The starting design is an antibody Fv directed at a DUF3037 domain-containing protein from Rhodothermales.

Target sequence: MPAFDYALVRAVWVPTGDAVTVGVLLQCRQARFLDVRLADGADAAARLGLDAALLGRSLGSVRQIVQGGAEAGPVGRLPPSERFHFLTAVRSTALQTTAVRTGVTDDPAAALDRIAHSVLGTRAEEASGLGTSPPASRV

Starting design: VH: QVQLVESGGGLIQPGGSLRLSCAVSGFTVSDAIMTWVRQAPGKGLEWVSVIYYLDLINYADSVVGRFTISRDNSKNTLYLQMNSLRAEDTAVYYCASTSPESVLSQPLAYWGQGTLVTVSS VL: DIQMTQSPSTLSASVGDRVTITCRASQSDDDYVAWYQQKPGKAPKLLIYDTDNLESGVPSRFSGSGSGTEFTLTISSLQPDDFATYYCQQTRLSTEITFGQGTKVDIK

The predicted pose of the binder on its target:
């Protein structure tokens, strides 16, 4: 079964390190798959005392970079694996990822959905991320 | 021709605020990774803050919570809002950027002349 | 995060000498390294990017090499214009920008 990598996306209040998981980012290099599941961030912003508009824009930027293409700037032209590396190395005042973890799967989209339900539950927003595999369907 | 020009430095007392500006010509400020780098007198280069594509931002630990990086695309200008200034913030502050054509790395191809910030009583 | 450690901190050399400055990364990664020259009262100037690529307009006596955790800047025949402080930087795309502490090249 092909290997995949994933990281949790977290909203963070930097002075204390308090964090709320707001998403899951996953790649499968062999399938050229890259996709993300994100909560809207409003609950996380309220719980952490973050600027909700800023957090929302940062989450939108993550989606655009996952989708790739010219609209995400020069980083959008990178291969999926390099966009994954960029996103997992990115830190901001409000948005970070966990360390990368690995697994194996024949179906990266299903693996992403299972991890997202485990860590976001019903907070998951409908994802529109575009990897090199078939687009994630709306639930 | 690429040019970065910093302004807004000066003398300020501890606890004060300053806003630095970096006027950019020769490329669109949103097409490159923009940074602030400072150098205390007689010291090495210290990264302060970075703004990436789509407003992904990070700060050095020494300034997080006190400094805010931003840009205004209509004026093609990068900013650094510095609040709660301390004596250890005394430095020359450089605006620096990657080339818009950089893809896999972030070498700082363009630098401004620097603007001096002095924080003392 | 990756830390960059330069050696030596200072060196004395004569015009015509071969000079080598080393930068060591704290983690083995597929890192890209840049080198900068800075003269007193001036902004840094990019010399080398992506470990071994010479920036446009930089004299060919400058070269870079390295891989893994160890990277070098070499000046094959030191010229009077080369007395300056040199910095390395890790340049893989990330939200962290890390400079070495600098190497001052003084006239002997």
């Amino acid at each position: 079964m092909p290997a995949f990598d994933y990281a949790l996306v977290r909203a963070v209040w930097v002075p204390t390190g308090d964090a709320v998981t707001v998403g899951v980012l996953l790649q499968c290099r062999q399938a050229r798959f890259l996709d993300v599941r994100l909560a809207d961030g409003a609950d996380a912003a309220a719980r952490l005392g973050l600027d909700a508009a800023l957090l929302g824009r940062s989450l939108g930027s993550v989606r655009q970079i996952v989708q790739g293409g010219a609209e995400a700037g020069p980083v959008g032209r990178l291969p999926p694996s390099e966009r994954f590396h960029f996103l997992t190395a990115v830190r901001s005042t409000a948005l970070q990822t966990t360390a990368v973890r690995t697994g194996v799967t024949d179906d990266p989209a299903a693996a992403l959905d299972r991890i997202a339900h485990s860590v976001l539950g019903t907070r998951a927003e409908e994802a529109s991320g575009l990897g090199t595999s078939p687009p994630a369907s709306r639930v | 021709q690429v040019q970065l020009v910093e302004s807004g430095g000066g003398l300020i007392q501890p606890g004060g605020s300053l806003r630095l500006s970096c006027a950019v010509s020769g490329f669109t400020v949103s097409d490159a990774i923009m940074t602030w780098v400072r150098q205390a007198p007689g010291k090495g280069l210290e990264w302060v803050s970075v703004i990436y594509y789509l407003d992904l931002i990070n700060y050095a630990d020494s300034v997080v919570g006190r400094f805010t990086i931003s840009r205004d695309n209509s004026k093609n200008t990068l900013y650094l809002q510095m609040n709660s200034l301390r004596a250890e913030d005394t430095a020359v502050y450089y605006c620096a950027s990657t080339s818009p054509e950089s893809v896999l790395s972030q070498p700082l191809a363009y630098w401004g002349q620097g603007t001096l910030v002095t924080v003392s009583s | 995060d990756i830390q960059m450690t330069q050696s030596p901190s200072t060196l004395s050399a004569s015009v015509g000498d071969r000079v080598t400055i080393t930068c060591r990364a704290s983690q083995s990664d597929d890192d890209y390294v840049a080198w900068y020259q800075q003269k007193p009262g001036k902004a840094p100037k990019l010399l080398i990017y992506d470990t071994d690529n010479l920036e446009s307009g930089v004299p060919s006596r400058f070269s870079g090499s390295g891989s893994g955790t160890e990277f070098t800047l070499t000046i094959s025949s030191l010229q009077p214009d080369d007395f300056a402080t040199y910095y390395c930087q890790q340049t893989r795309l990330s939200t962290e920008i890390t400079f070495g502490q600098g190497t001052k090249v003084d006239i002997k």

All structures and binding outcomes here are computed, not measured. Numbering runs sequentially along each chain, and binder residues are marked heavy or light.

CDR-H2 lies against a largely helical surface. Heavy Y52 and L56 meet target F86, heavy Y53 covers target P74 and V75, and heavy L54 nestles beside target S61 and I65. Heavy L104 touches target L78, while light R92 and E96 form salt bridges with target E82 and R91, respectively. Each candidate is compared with the reference, the best design so far.

## Candidate 1

Is heavy Y52T/light E96P predicted to strengthen or weaken binding?

Result: Predicted to weaken it. The pair removes an aromatic ring from target F86 and the charge partner of target R91. No reliable pose emerges, and either loss could be responsible.

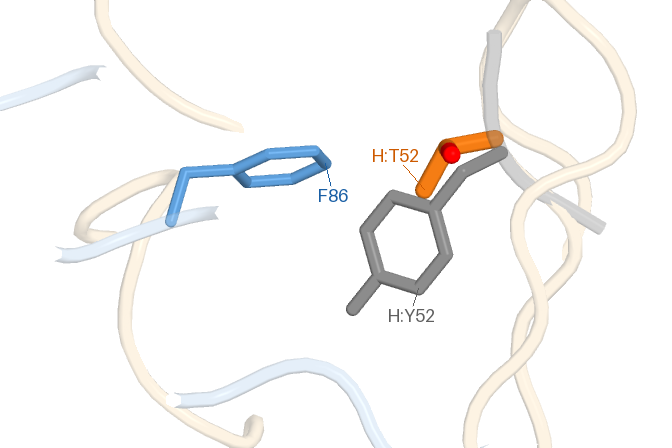
Heavy Y52T beside target F86, with the old side chain gray, the new one orange and the target blue. The close-ups each come from a single predicted structure, whose polar contacts are dashed; the text follows the consensus of the predictions, so the two can differ.

## Candidate 2

Would you expect light D29I/T95S to make a stronger or weaker binder?

Result: Stronger, by prediction, and it becomes the reference. In CDR-L3, light T95 only grazes target A89, whereas the smaller serine rests against target R91. Heavy V103 also gains contact with target P74. Light position 29 has no stable contact before or after, but neither substitution is tested alone.

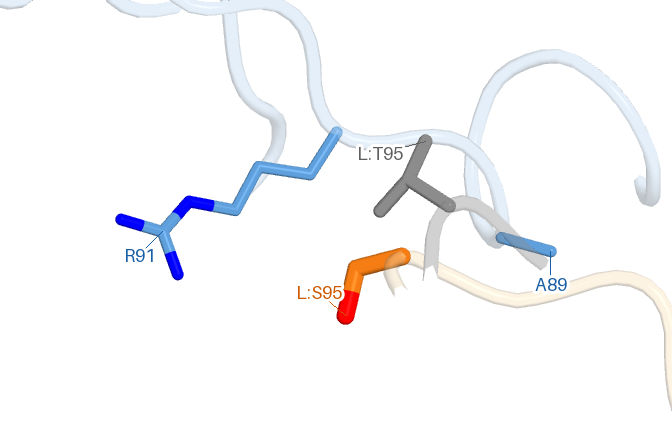
Light T95S near target A89 and R91, with the old binder laid onto the new pose.

## Candidate 3

Which prediction fits light L93K: better, worse or tie?

Result: Much worse. This CDR-L3 leucine sits against target F86 and V90. The lysine variant cannot be placed reliably, plausibly because a charge is costly to bury on that nonpolar patch.

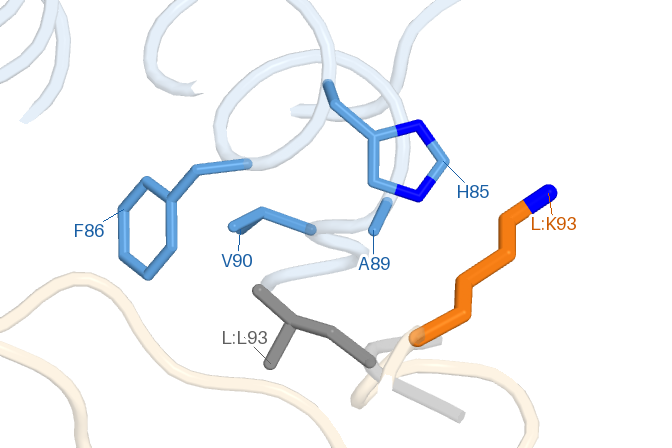
Light L93K with target H85, F86, A89 and V90.

## Candidate 4

Should you expect heavy D31H/light S94M to boost binding?

Result: No, expect a steep decline. Heavy D31 in CDR-H1 brushes target P74, and light S94 skims target A89 and V90. Larger side chains may crowd these edges, but the new pose is uncertain and such faint contacts explain little.

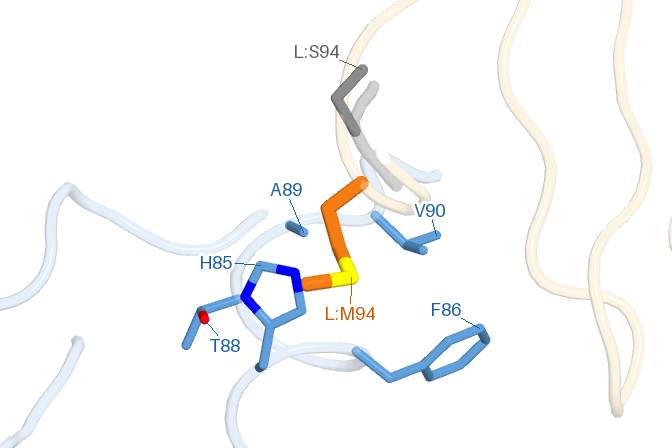
Light S94M laid onto the earlier pose, near target F86, A89 and V90.

## Candidate 5

Would heavy I57L/light S94R be worth keeping?

Result: No, predicted binding declines. Heavy I57 hydrogen-bonds to target T93, backbone to backbone. Leucine might support that geometry less well, or arginine might fit poorly beside target A89 and V90. There is no dependable pose to help distinguish these possibilities.

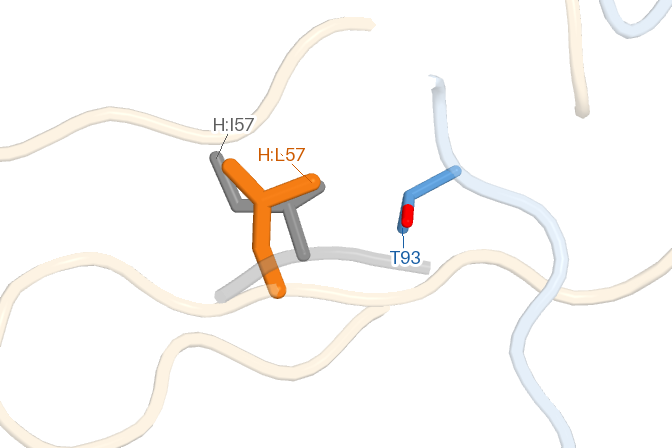
Heavy I57L beside target T93.

## Candidate 6

Would heavy L54R/N58D leave binding unaffected?

Result: No, predicted binding drops sharply. Heavy L54 fits among target S61, Q64, I65 and A72, and its backbone hydrogen-bonds to that serine. Heavy N58 lies against target R91. The new arrangement is unresolved. Arginine may suit the leucine's niche poorly, though the aspartate could also contribute.

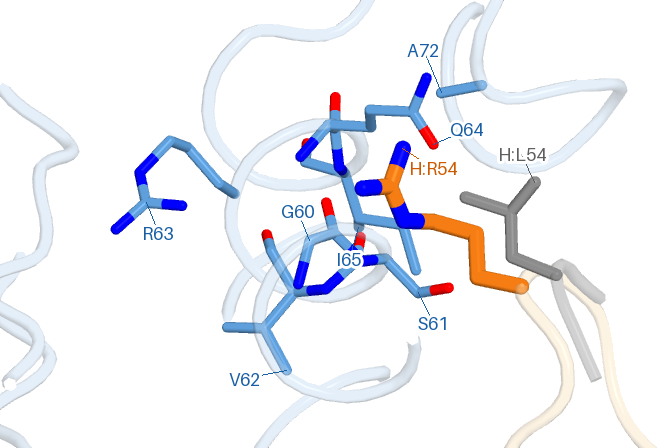
Heavy L54R laid onto the earlier pose, among target S61, Q64, I65 and A72.

## Candidate 7

Is heavy L104W/light S94D predicted to strengthen or weaken binding?

Result: Predicted to weaken it greatly. Heavy L104 in CDR-H3 contacts target L78 and E82. Tryptophan may be too bulky there, and aspartate brings a charge near nonpolar target A89 and V90. Without a trustworthy pose, both remain inferences.

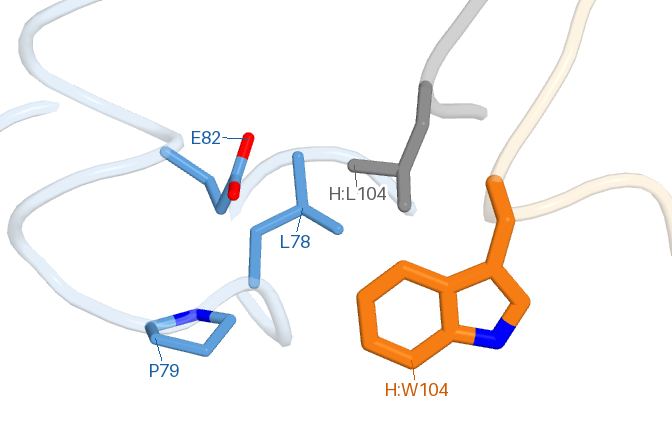
Heavy L104W with target L78, P79 and E82.

## Candidate 8

Would you expect heavy Y53I/I57Y to give a stronger or weaker binder?

Result: Far weaker, as modelled. The ring of heavy Y53 spans target P74, V75 and F86, a reach isoleucine probably cannot match. Tyrosine at heavy 57 might also disturb the backbone pairing with target T93. The new contacts cannot be established.

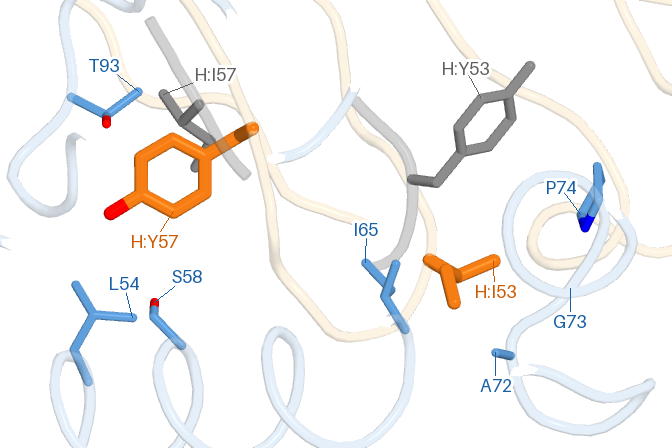
Heavy Y53I/I57Y with target residues including I65, A72, P74 and T93.

## Candidate 9

Is heavy L56Y/light S95G predicted to be better, worse or tied?

Result: Much worse. Heavy L56 lies against target S61 and F86, and light S95 against target R91. Tyrosine may overfill the first site, while glycine removes a side chain and may loosen CDR-L3. No clear binding mode is found.

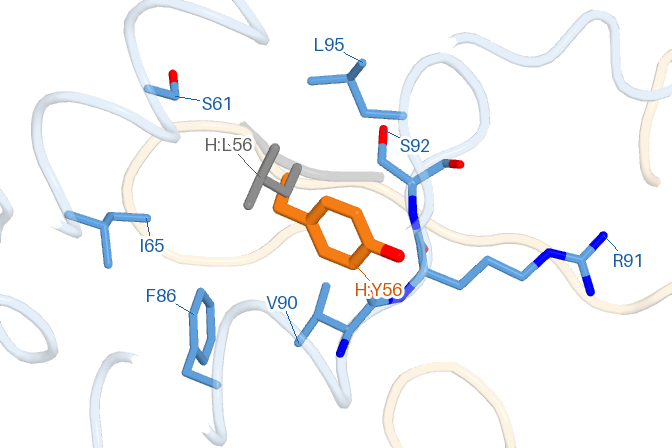
Heavy L56Y laid onto the earlier pose, near target S61, I65, F86 and V90.

## Candidate 10

Should you expect light L93I to boost binding?

Result: No, expect a decline. Leucine reaches both target F86 and V90, while isoleucine keeps only the phenylalanine contact. The two are alike in size and greasiness, so the position of the branch appears to matter.

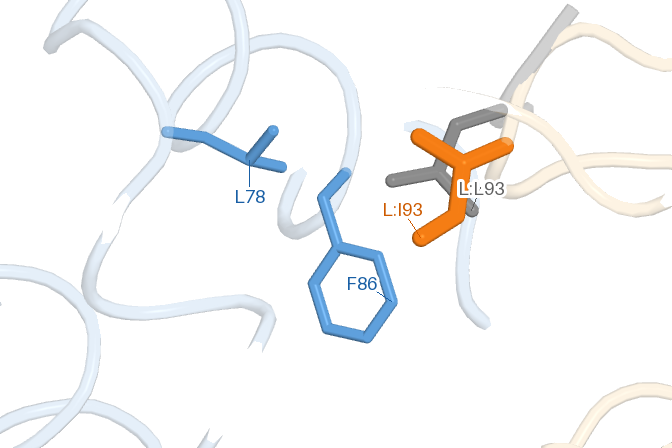
Light L93I near target L78 and F86, with the old binder laid onto the new pose.

## Candidate 11

Would heavy P107L be worth keeping?

Result: Yes, predicted binding improves, and it joins light D29I/T95S in the reference. Neither proline nor leucine here holds a lasting target contact. However, heavy V103 gains target V75, and light L93 gains target A89. Replacing the rigid proline may let CDR-H3 and its neighbours settle more closely.

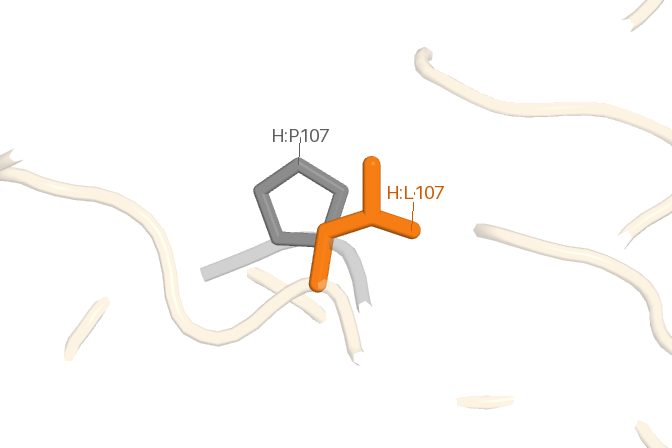
Heavy P107L, with no target residue close enough to draw.

## Candidate 12

Would heavy V103R leave binding unaffected?

Result: No, predicted binding falls steeply. This CDR-H3 valine now nestles against target P74, V75 and L78, all nonpolar. A long, charged arginine probably mismatches that patch in both shape and chemistry, though its placement is uncertain.

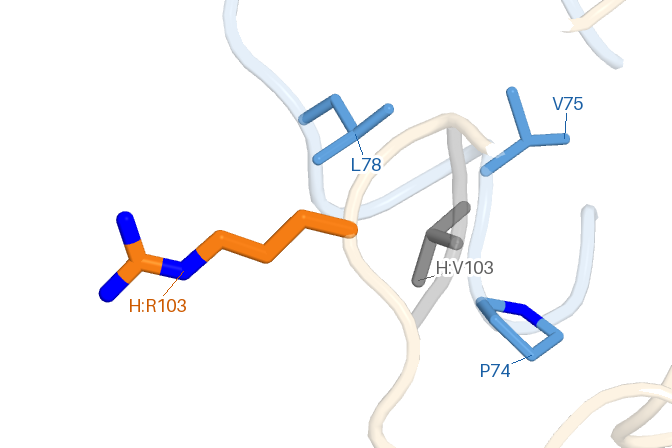
Heavy V103R laid onto the earlier pose, beside target P74, V75 and L78.

## Candidate 13

Is light N53S/E96P predicted to strengthen or weaken binding?

Result: Predicted to strengthen it, and both substitutions enter the reference. Neither position steadily touches the target before or after, since the initial salt bridge of light E96 is already absent. Light S94 gains packing with target A89, while light S95 loses target R91. These shifts do not clearly explain the gain, although proline may reshape CDR-L3. Light E96P also appears in the weaker candidate 1, but with a different partner and background, so its own effect is unknown.

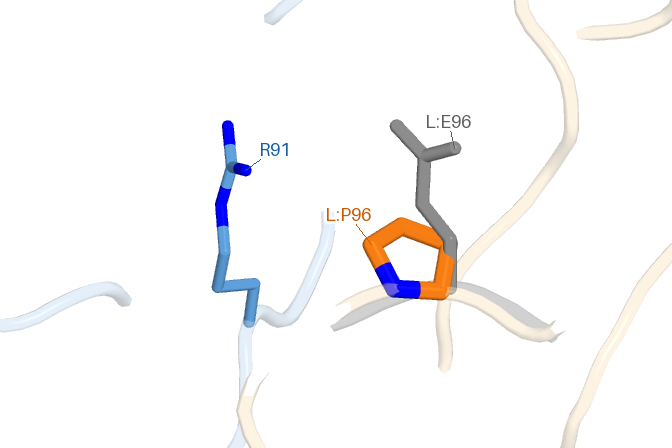
Light E96P with target R91.

## Candidate 14

Would you expect heavy D31P to make a stronger or weaker binder?

Result: Far weaker, by prediction. In this reference, heavy D31 rests against target P74. Proline restricts the backbone and removes its amide hydrogen, which may distort CDR-H1, but no reliable structure confirms this.

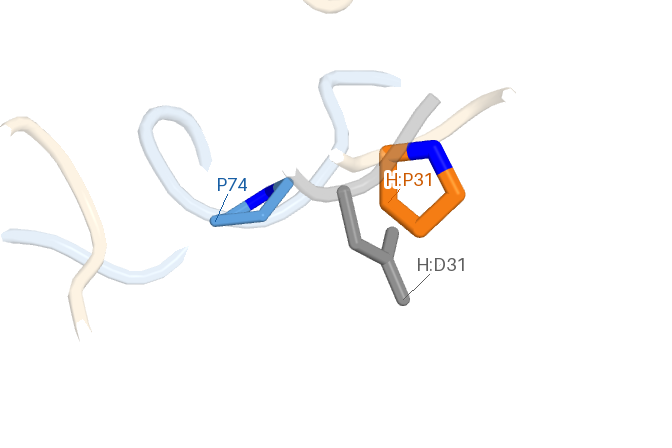
Heavy D31P laid onto the earlier pose, beside target P74.

## Candidate 15

Which prediction fits heavy N58F: better, worse or tie?

Result: Much worse. Heavy N58 hydrogen-bonds to the backbone of target R91 and lies against target R91 and S92. A phenylalanine side chain cannot make that bond and needs more room. Either could explain the decline, with the new pose unresolved.

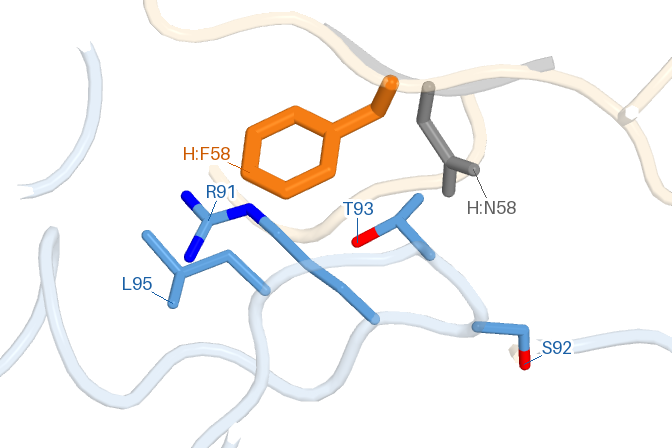
Heavy N58F with target R91, S92, T93 and L95.

## Candidate 16

Should you expect heavy L56G/I57L to boost binding?

Result: No, expect a large decline. Heavy L56 now contacts target S58 and S61, while the heavy I57 backbone hydrogen-bonds to target S92 and T93. Glycine removes the packing side chain and may slacken this stretch. The variant has no dependable pose, and the leucine's share cannot be separated.

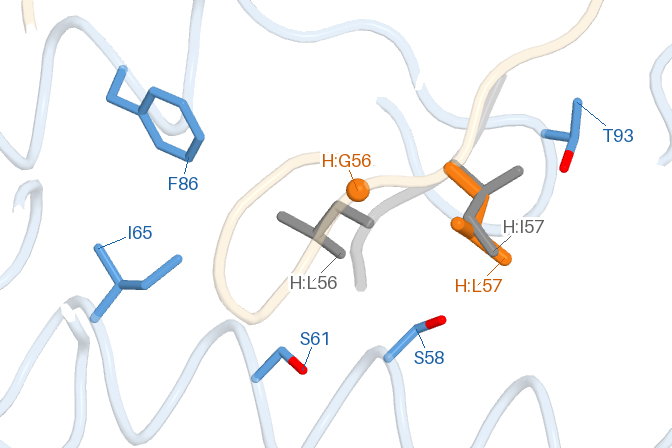
Heavy L56G/I57L laid onto the earlier pose, near target S58, S61 and T93.

## The final design and what the target wants

The best design is candidate 13, carrying heavy P107L and light D29I/N53S/T95S/E96P. It is predicted to bind far better than the start.

Final design: VH: QVQLVESGGGLIQPGGSLRLSCAVSGFTVSDAIMTWVRQAPGKGLEWVSVIYYLDLINYADSVVGRFTISRDNSKNTLYLQMNSLRAEDTAVYYCASTSPESVLSQLLAYWGQGTLVTVSS VL: DIQMTQSPSTLSASVGDRVTITCRASQSIDDYVAWYQQKPGKAPKLLIYDTDSLESGVPSRFSGSGSGTEFTLTISSLQPDDFATYYCQQTRLSSPITFGQGTKVDIK

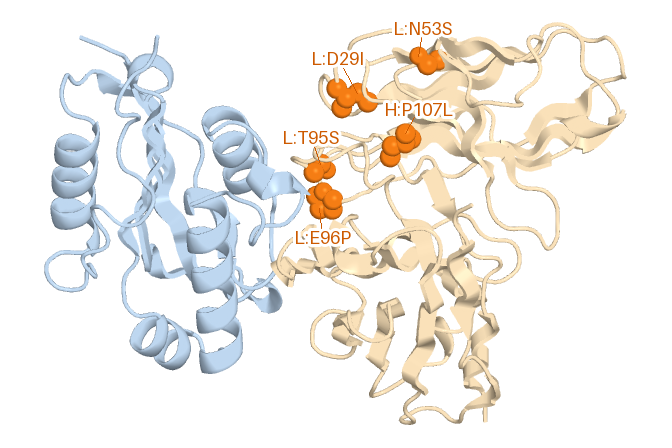
The final complex, with the target pale blue, the binder pale orange and side chains that differ from the start as orange spheres.

The predictions favor an intact CDR-H2. Aromatic heavy Y52 meets target V90, and heavy Y53 covers target P74, V75 and F86. Leucines at heavy 54 and 56 fit the helix around target S61. The target's R91–T93 loop takes hydrogen bonds from the heavy I57 backbone and the small, polar heavy N58, with heavy Y59 packed alongside.

They also favor aliphatic side chains at heavy V103 and L104 around target L78, leucine at light 93 and a small serine at light 94 beside target A89, and keeping heavy D31 beside target P74. The cases for heavy 31, 58 and 103 and light 93 rest on single substitutions, while the others come from pairs and are less certain.

The predictions argue against charges on the nonpolar patches, extra bulk at established contacts, and proline at heavy 31. The predicted gains come from positions with little or no direct contact, where substitutions may help the existing contact residues settle against the target.